# Mutating an antibody Fv against a BlaI/MecI/CopY family regulator

The starting design is an antibody Fv whose heavy and light loops sit across the helices and neighbouring strands of its target, a BlaI/MecI/CopY family transcriptional regulator.

Starting design: VH: QVQLQQSGAELVKPGASVKLSCKASGYTFTDYFIYWVKQRPGQGLEWIGEIFPANGNTNFNEKFKSKATLTVDKSSSTAYMQLSSLTSEDSAVYYCTRGDDSGYWGQGTLVTVSA VL: DIQMTQSPASLSVSVGETVTITCRASENIYKNLAWYQQKQGKSPQLLVYAADNLEDGVPSRFSGSGSGTQYSLKINSLQSEDFGSYYCQHYLSDVYTFGGGTKLEIK

Target: MNAQELNKRERQILDIIYQLHEASVQEVVDRIADAPSYNAIRVTMYLLENKGFLIHRREGAKYIFKAKKAKTEAGNSALDHILVTFFEGSIPKLVNSLMGSSSKNLSKQELKELEALIEKKKKQENNQS

The predicted pose of the binder on its target:
């Protein structure tokens, strides 16, 4: 995947395809509230393929598109970008931002799960160092 | 302002090939499909196929897959359709159109196949 | 391929009458349907897209409707310039099909 920026519509379509795993043009149209025309979405999906973000297979008379990168790989790339760009590569700064935000409240169960993950990571670091 | 200008009428012999052109202007050629339509005298419209100029991908009505070849020249914003092994059944007007909700059509090219 | 069955094949009607032309798709086309008008010797002209959206410049006496597999074009208060041929076309998938056409003739 190159460093080319996607416009808002292109990002929306790519995200929908990640959610669906694979999709026809109509299936993407069905997922967009207040969608533009079928033809506009179709052209955008062909352009995404030309840019290297989608691949297709033919199923009868239609294309079925899927993302070229696996969903997990793309998700990790986006996290790395956010981490580097906005948090100076610091995981503690990113986590502090998430926990300090009024838009992100952790339940007691979620706190326990995070504590367990931190303890597991501490054990792994002690065994390896 | 959007225009699709098609090449002139063709008179050709059976068994020959002909290459029709469709020059686009007034828009970004690589952002839209171009599709081709056949109409025999007194008959209805038949969709032949389409091409996406950005990458050259084509889709065809199965009836025309062995008859028609679609290409583009991005530098001149021109789409081409070659018809091969011509017979009297190929005598028709051929239209190009921008395959979207905008309704832009070429003026048509008459092809007459005559011995 | 998706087949389009258009009816009637021809109509003979008078100015001022109301006309309905129908198209049936062989499967759901999700309103991905256009209507075209063609006058003799001229390129087809788009009237309606997405089943019920009237193209700019088309008189309001034209209207499209339908969903699923059943679609209609209605012409209210027919005018003399409305005579000609009418075609539906689906544009679902990557292979498209026209209906067989309806020739609208003056009575």
């Amino acid at each position: 995947m190159n460093a080319q920026e996607l416009n808002k519509r292109e990002r929306q379509i790519l995200d929908i395809i990640y959610q669906l795993h694979e999709a026809s043009v109509q299936e993407v149209v069905d997922r967009i509230a207040d969608a533009p025309s079928y033809n506009a979405i179709r052209v955008t999906m062909y352009l995404l393929e030309n840019k290297g973000f989608l691949i297709h297979r033919r199923e009868g008379a239609k294309y079925i598109f899927k993302a070229k990168k696996a969903k997990t790989e793309a998700g990790n790339s986006a996290l790395d970008h956010i981490l580097v760009t906005f948090f100076e590569g610091s995981i503690p700064k990113l986590v502090n931002s998430l926990m300090g935000s009024s838009s992100k409240n952790l339940s007691k169960q979620e706190l326990k799960e995070l504590e367990a993950l931190i303890e597991k990571k501490k054990k792994q670091e002690n065994n390896q160092s | 302002q959007v225009q699709l200008q098609q090449s002139g009428a063709e008179l050709v012999k059976p068994g020959a090939s002909v290459k029709l052109s469709c020059k686009a202007s007034g828009y970004t050629f690589t952002d839209y499909f171009i599709y081709w339509v056949k109409q025999r005298p007194g008959q209805g419209l038949e969709w032949i196929g389409e091409i996406f100029p950005a990458n050259g991908n084509t889709n065809f009505n199965e009836k025309f897959k062995s008859k028609a070849t679609l290409t583009v020249d991005k530098s001149s914003s021109t789409a081409y359709m070659q018809l091969s092994s011509l017979t009297s059944e190929d005598s028709a007007v051929y239209y190009c159109t921008r395959g979207d909700d905008s309704g832009y059509w070429g003026q048509g090219t008459l092809v007459t196949v005559s011995a | 391929d998706i087949q389009m069955t258009q009816s009637p094949a021809s109509l003979s009607v008078s100015v001022g009458e109301t006309v309905t032309i129908t198209c049936r798709a062989s499967e759901n086309i999700y309103k991905n349907l256009a209507w075209y008008q063609q006058k003799q010797g001229k390129s087809p002209q788009l009237l309606v897209y997405a089943a019920d959206n009237l193209e700019d410049g088309v008189p309001s006496r034209f209207s499209g409707s339908g969903s699923g597999t059943q679609y209609s074009l209605k012409i209210n208060s027919l005018q003399s310039e409305d005579f000609g041929s009418y075609y539906c076309q689906h544009y679902l998938s990557d292979v498209y099909t026209f209906g067989g056409g309806t020739k609208l003739e003056i009575k």

Numbering is sequential along each chain, not by an antibody scheme. Heavy Phe33 and Phe52 cover target Val43 and Tyr46, while light Asn32, Tyr91 and Leu92 gather around target Tyr38. Heavy Glu50 and light Asp94 both form salt bridges with target Arg42.

All structures and binding effects here come from computation, not measurement. In each round, a script mutates the template, the best design so far.

## Heavy p.Gly99Arg

Heavy Gly99, in CDR-H3, only grazes target Asn39. Does an arginine variant outperform the template?

No, it is predicted to underperform badly. No reliable pose emerges, perhaps because a long, charged side chain cannot fit where glycine sits.

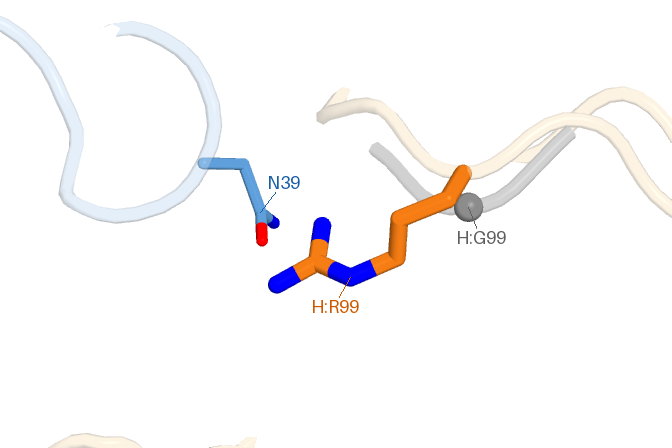
Heavy p.Gly99Arg is overlaid on the earlier pose near target Asn39, with the old residue gray, the new orange and the target blue. The close-ups each come from a single predicted structure, whose polar contacts are dashed; a bond that most other predictions lack is treated as absent in the text.

## Light p.Asp94Ser

Besides pairing with target Arg42, light Asp94 in CDR-L3 hydrogen-bonds to Tyr46 and the backbones of Ala61 and Tyr63, and rests against Lys62 and Tyr63. If we substitute serine, do we lose affinity?

Yes, predicted affinity falls steeply. The variant cannot be placed with confidence, suggesting that short, neutral serine cannot replace an anchoring carboxylate.

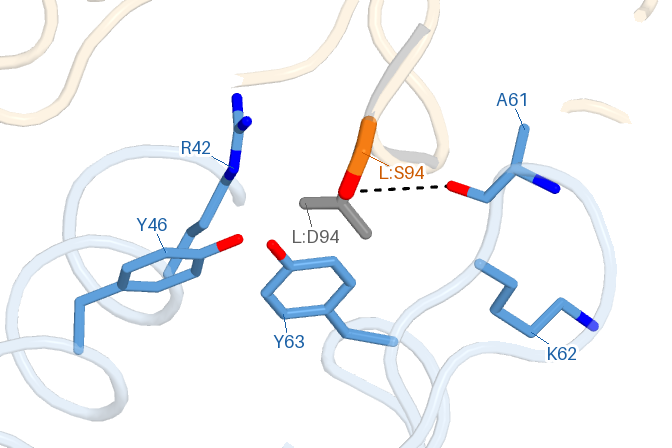
Light p.Asp94Ser is shown with target Arg42, Tyr46, Ala61, Lys62 and Tyr63.

## Heavy p.Asn55Ser

Heavy Asn55, in CDR-H2, brushes target Tyr46 and Asn50. Should we expect serine to leave binding intact, or change it?

Predicted binding changes for the better, and the mutation joins the template. Ser55 settles against target Asn50, and heavy Asn57 gains a hydrogen bond to target Tyr63. The smaller side chain may let the loop sit closer.

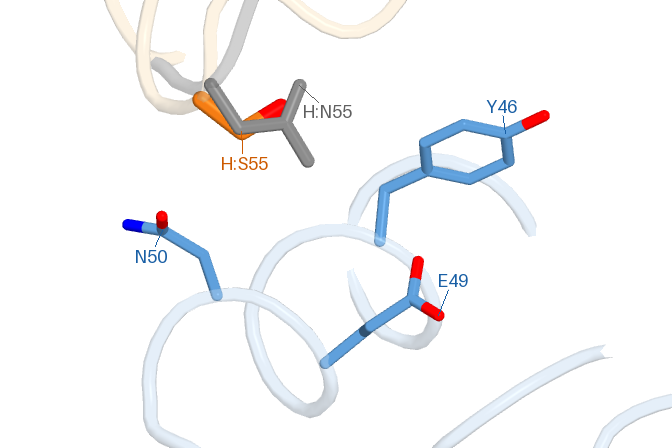
Heavy p.Asn55Ser is shown with target Tyr46, Glu49 and Asn50.

## Light p.Tyr91His + p.Asp94Ser

Light Tyr91 lies against target Tyr38 and Asn39, while light Asp94 links target Arg42, Tyr46 and the stretch from Ala61 to Tyr63. How do histidine at 91 and serine at 94 change binding?

They severely erode modelled binding, so the template stays. His91 scarcely reaches Tyr38, and Ser94 bonds only to Ala61. Heavy Gly99 gains a backbone hydrogen bond to target Asn39, but heavy Ser55 and Asn59 lose hold of target Asn50 and Tyr46, respectively. The missing salt bridge could suffice to explain the drop, leaving histidine's share unclear.

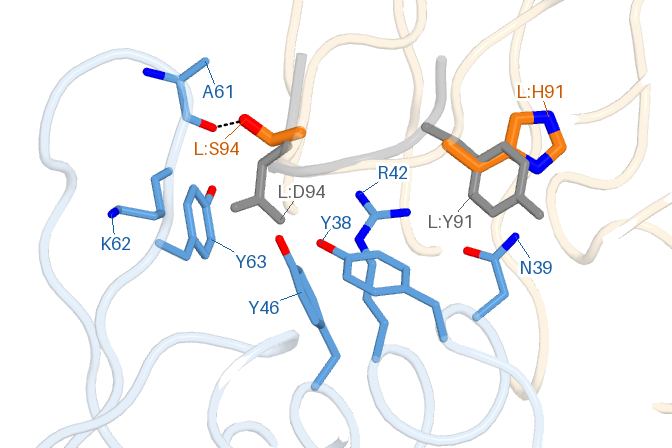
Light p.Tyr91His + p.Asp94Ser is shown with target residues including Tyr38, Arg42 and Ala61.

## Heavy p.Asn57Leu + light p.Tyr96His

Heavy Asn57 hydrogen-bonds to target Tyr63, and light Tyr96 to target Arg42. How would leucine and histidine, respectively, change the interaction?

They are predicted to strengthen it, and both are carried forward. Leu57 lies against target Tyr46, while His96 only skims Arg42. Nonpolar contact with the aromatic ring may outweigh two lost hydrogen bonds, but neither mutation can be credited alone.

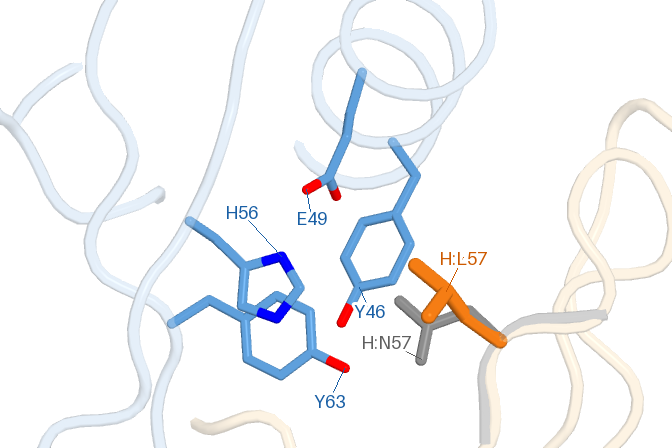
Heavy p.Asn57Leu is shown with target Tyr46, Glu49, His56 and Tyr63.

## Light p.Tyr91Ser

Light Tyr91 presses against target Tyr38 and Asn39. Is it fair to say that a serine variant beats the template?

No, its computed binding is far worse. Ser91 hardly meets Tyr38. Heavy Asp101 loses its hydrogen bond to target Ser37, light Asp94 its contact with target Lys62, and light Val95 its backbone bond to target Ala61. The tyrosine ring probably both fills space and braces neighbouring contacts.

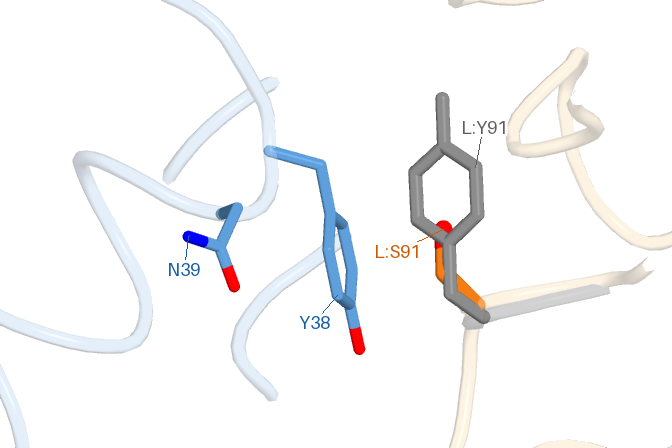
Light p.Tyr91Ser is shown with target Tyr38 and Asn39.

## Heavy p.Ser55Asp

Heavy Ser55 rests on target Asn50. If we put aspartate there, do we lose affinity?

Yes, predicted affinity drops sharply, and serine stays. Asp55 keeps only a faint contact with Asn50, although heavy Leu57 now reaches target Tyr63. Extra bulk and a negative charge near target Glu49 may both be unwelcome.

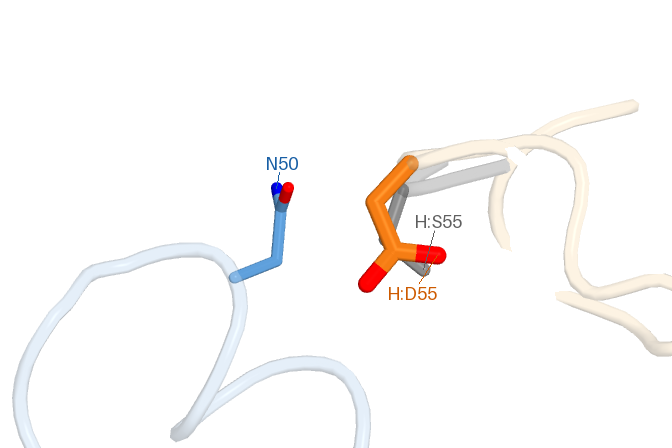
Heavy p.Ser55Asp is shown with target Asn50.

## Heavy p.Asp100Glu + light p.Tyr91Arg

Heavy Asp100 grazes target Asn39, and light Tyr91 leans on target Tyr38 and Asn39. Should we expect glutamate and arginine, respectively, to leave binding intact?

No, modelled binding changes greatly for the worse, and neither is kept. Glu100 contacts target Asn39 and Val43, but Arg91 merely brushes Tyr38 and Asn39. Heavy Ser55 leaves target Asn50, and hydrogen bonds vanish from heavy Asp101 to target Asn39 and from light Asn32 to target Gln26. Losing the tyrosine ring is a plausible cause, though the pair does not isolate it.

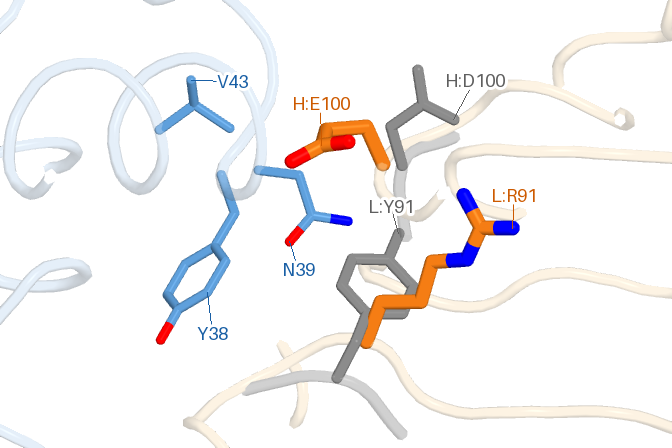
Heavy p.Asp100Glu + light p.Tyr91Arg is shown with target Tyr38, Asn39 and Val43.

## Heavy p.Thr30Ser

Heavy Thr30, in CDR-H1, just reaches target Leu47. What does serine do to binding?

It leaves predicted binding about as is, and the template keeps threonine. Ser30 has no consistent target contact, so the lost methyl group probably matters little at this edge.

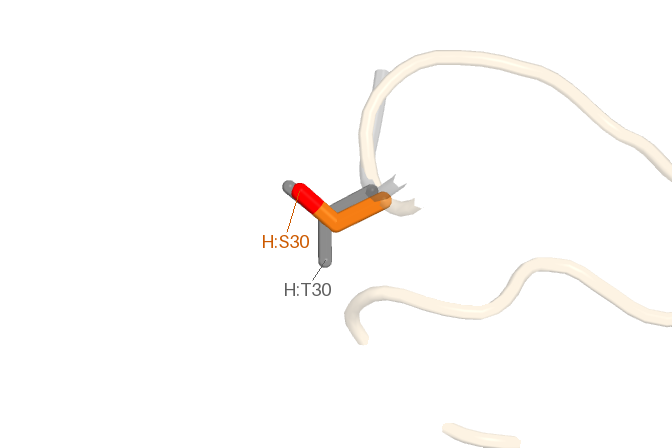
Heavy p.Thr30Ser is shown with no target residue close enough to draw.

## Heavy p.Phe33Tyr

Heavy Phe33, in CDR-H1, nestles against target Arg42, Val43 and Tyr46. How would tyrosine change the interaction?

It is predicted to weaken it greatly, so phenylalanine stays. There is no dependable pose to inspect, but the added hydroxyl may crowd a snug site or be buried without a partner.

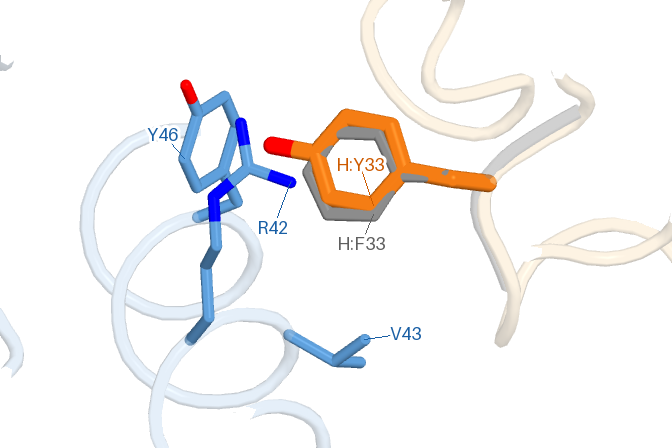
Heavy p.Phe33Tyr is overlaid on the earlier pose with target Arg42, Val43 and Tyr46.

## Light p.Ser93Asp

Light Ser93, in CDR-L3, sits against target Ala61 and Lys62. Does an aspartate variant outperform the template?

Yes, it is predicted to bind better and becomes the template. Asp93 contacts Lys62 and makes backbone hydrogen bonds to target Tyr38 and Arg42. Heavy Leu57 gains contact with target His56, while light Asp94 lets go of Lys62. The benefit may come from how the loop is seated, rather than from any single bond.

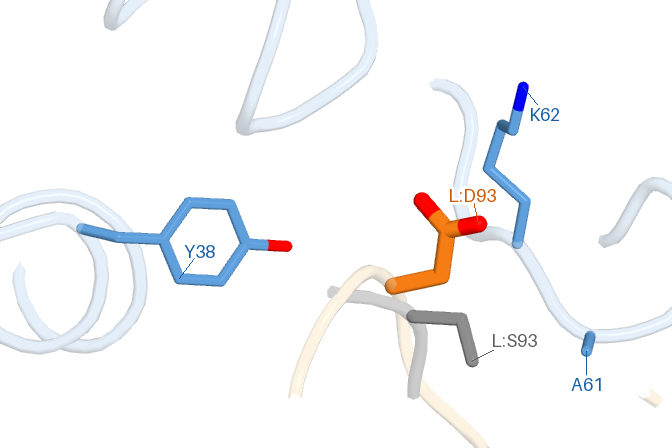
Light p.Ser93Asp is shown with target Tyr38, Ala61 and Lys62.

## Light p.Tyr30Ala

Light Tyr30, in CDR-L1, lies on target Gln26. If we trim it to alanine, do we lose affinity?

No, predicted affinity is roughly kept, though the mutation is not adopted. Ala30 still meets Gln26, so the ring seems dispensable. Light Asp93 loses its backbone bond to target Arg42 at no evident cost.

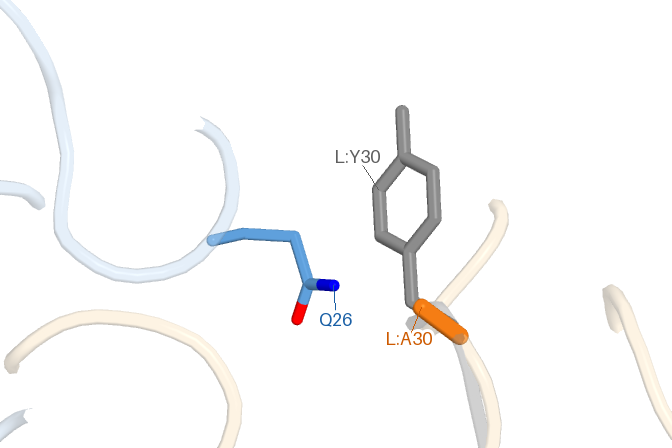
Light p.Tyr30Ala is shown with target Gln26.

## Heavy p.Phe33Tyr + p.Ser55Phe

Heavy Phe33 contacts target Arg42, Val43 and Tyr46, and heavy Ser55 contacts target Asn50. Should we expect tyrosine at 33 and phenylalanine at 55 to preserve binding, or change it?

Computed binding becomes far worse, and the template stands. No trustworthy pose results. Tyr33 is already damaging alone, so the effect of bulky Phe55 remains unknown.

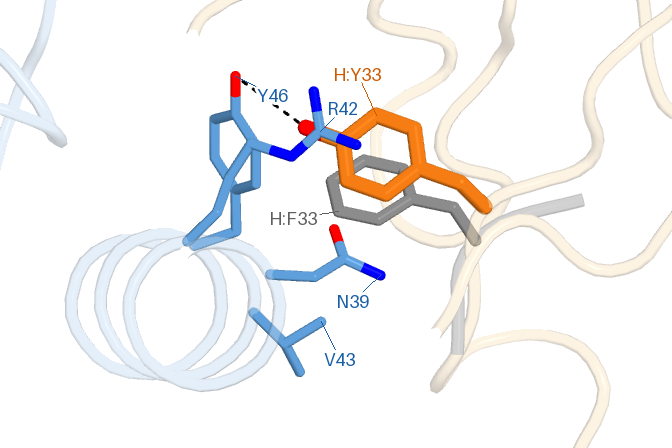
Heavy p.Phe33Tyr is shown with target Asn39, Arg42, Val43 and Tyr46.

## Light p.Asp93Asn

Light Asp93 touches target Lys62 and makes backbone hydrogen bonds to target Tyr38 and Arg42. What does asparagine do to binding?

It leaves predicted binding much the same, and aspartate stays. Asn93 keeps all these contacts, suggesting that shape matters more here than charge.

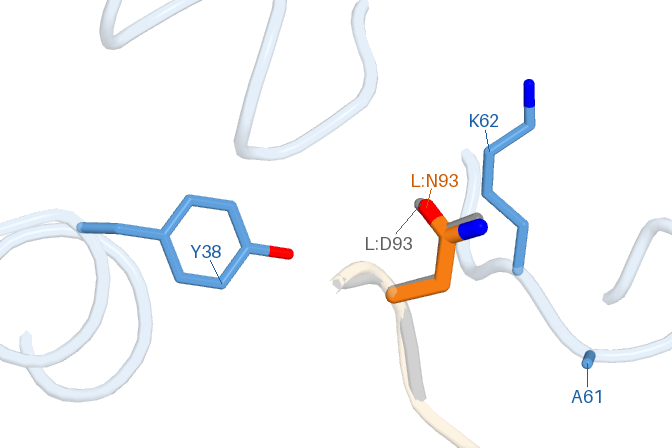
Light p.Asp93Asn is shown with target Tyr38, Ala61 and Lys62.

## Heavy p.Asn55Ser + p.Asn57Leu + light p.Ser93Asp + p.Tyr96His

The best design carries these four mutations. It is predicted to bind far better than the start, through a confidently modelled interface.

Final design: VH: QVQLQQSGAELVKPGASVKLSCKASGYTFTDYFIYWVKQRPGQGLEWIGEIFPASGLTNFNEKFKSKATLTVDKSSSTAYMQLSSLTSEDSAVYYCTRGDDSGYWGQGTLVTVSA VL: DIQMTQSPASLSVSVGETVTITCRASENIYKNLAWYQQKQGKSPQLLVYAADNLEDGVPSRFSGSGSGTQYSLKINSLQSEDFGSYYCQHYLDDVHTFGGGTKLEIK

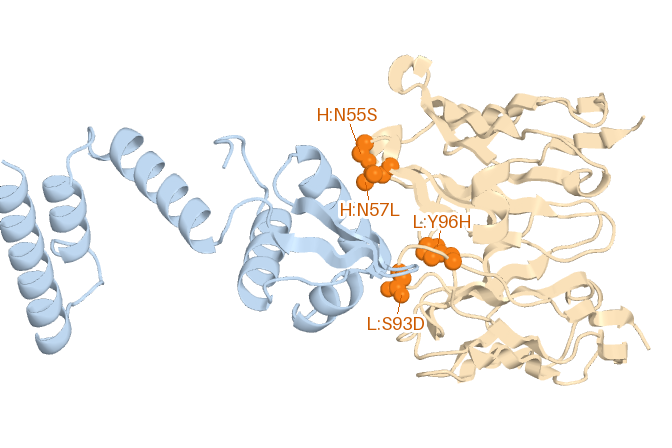
The whole complex shows the target pale blue, the binder pale orange and the side chains that differ from the start as orange spheres.

## What this target wants

The predictions favor nonpolar side chains around target Val43 and Tyr46, supplied by heavy Phe33, Phe52 and Leu57, although leucine's benefit is seen only alongside light His96. They also favor light Tyr91 against target Tyr38 and Asn39, and an acid at light 94 facing target Arg42. Heavy Glu50, Asn59 and Asp101 add polar contacts whose importance is untested.

Around that core, the models prefer small, neutral serine at heavy 55 and aspartate or asparagine at light 93, while heavy 30 and light 30 tolerate smaller residues. They argue against arginine at heavy 99, a hydroxyl on heavy Phe33, aspartate at heavy 55, and giving up either the ring of light Tyr91 or the carboxylate of light Asp94.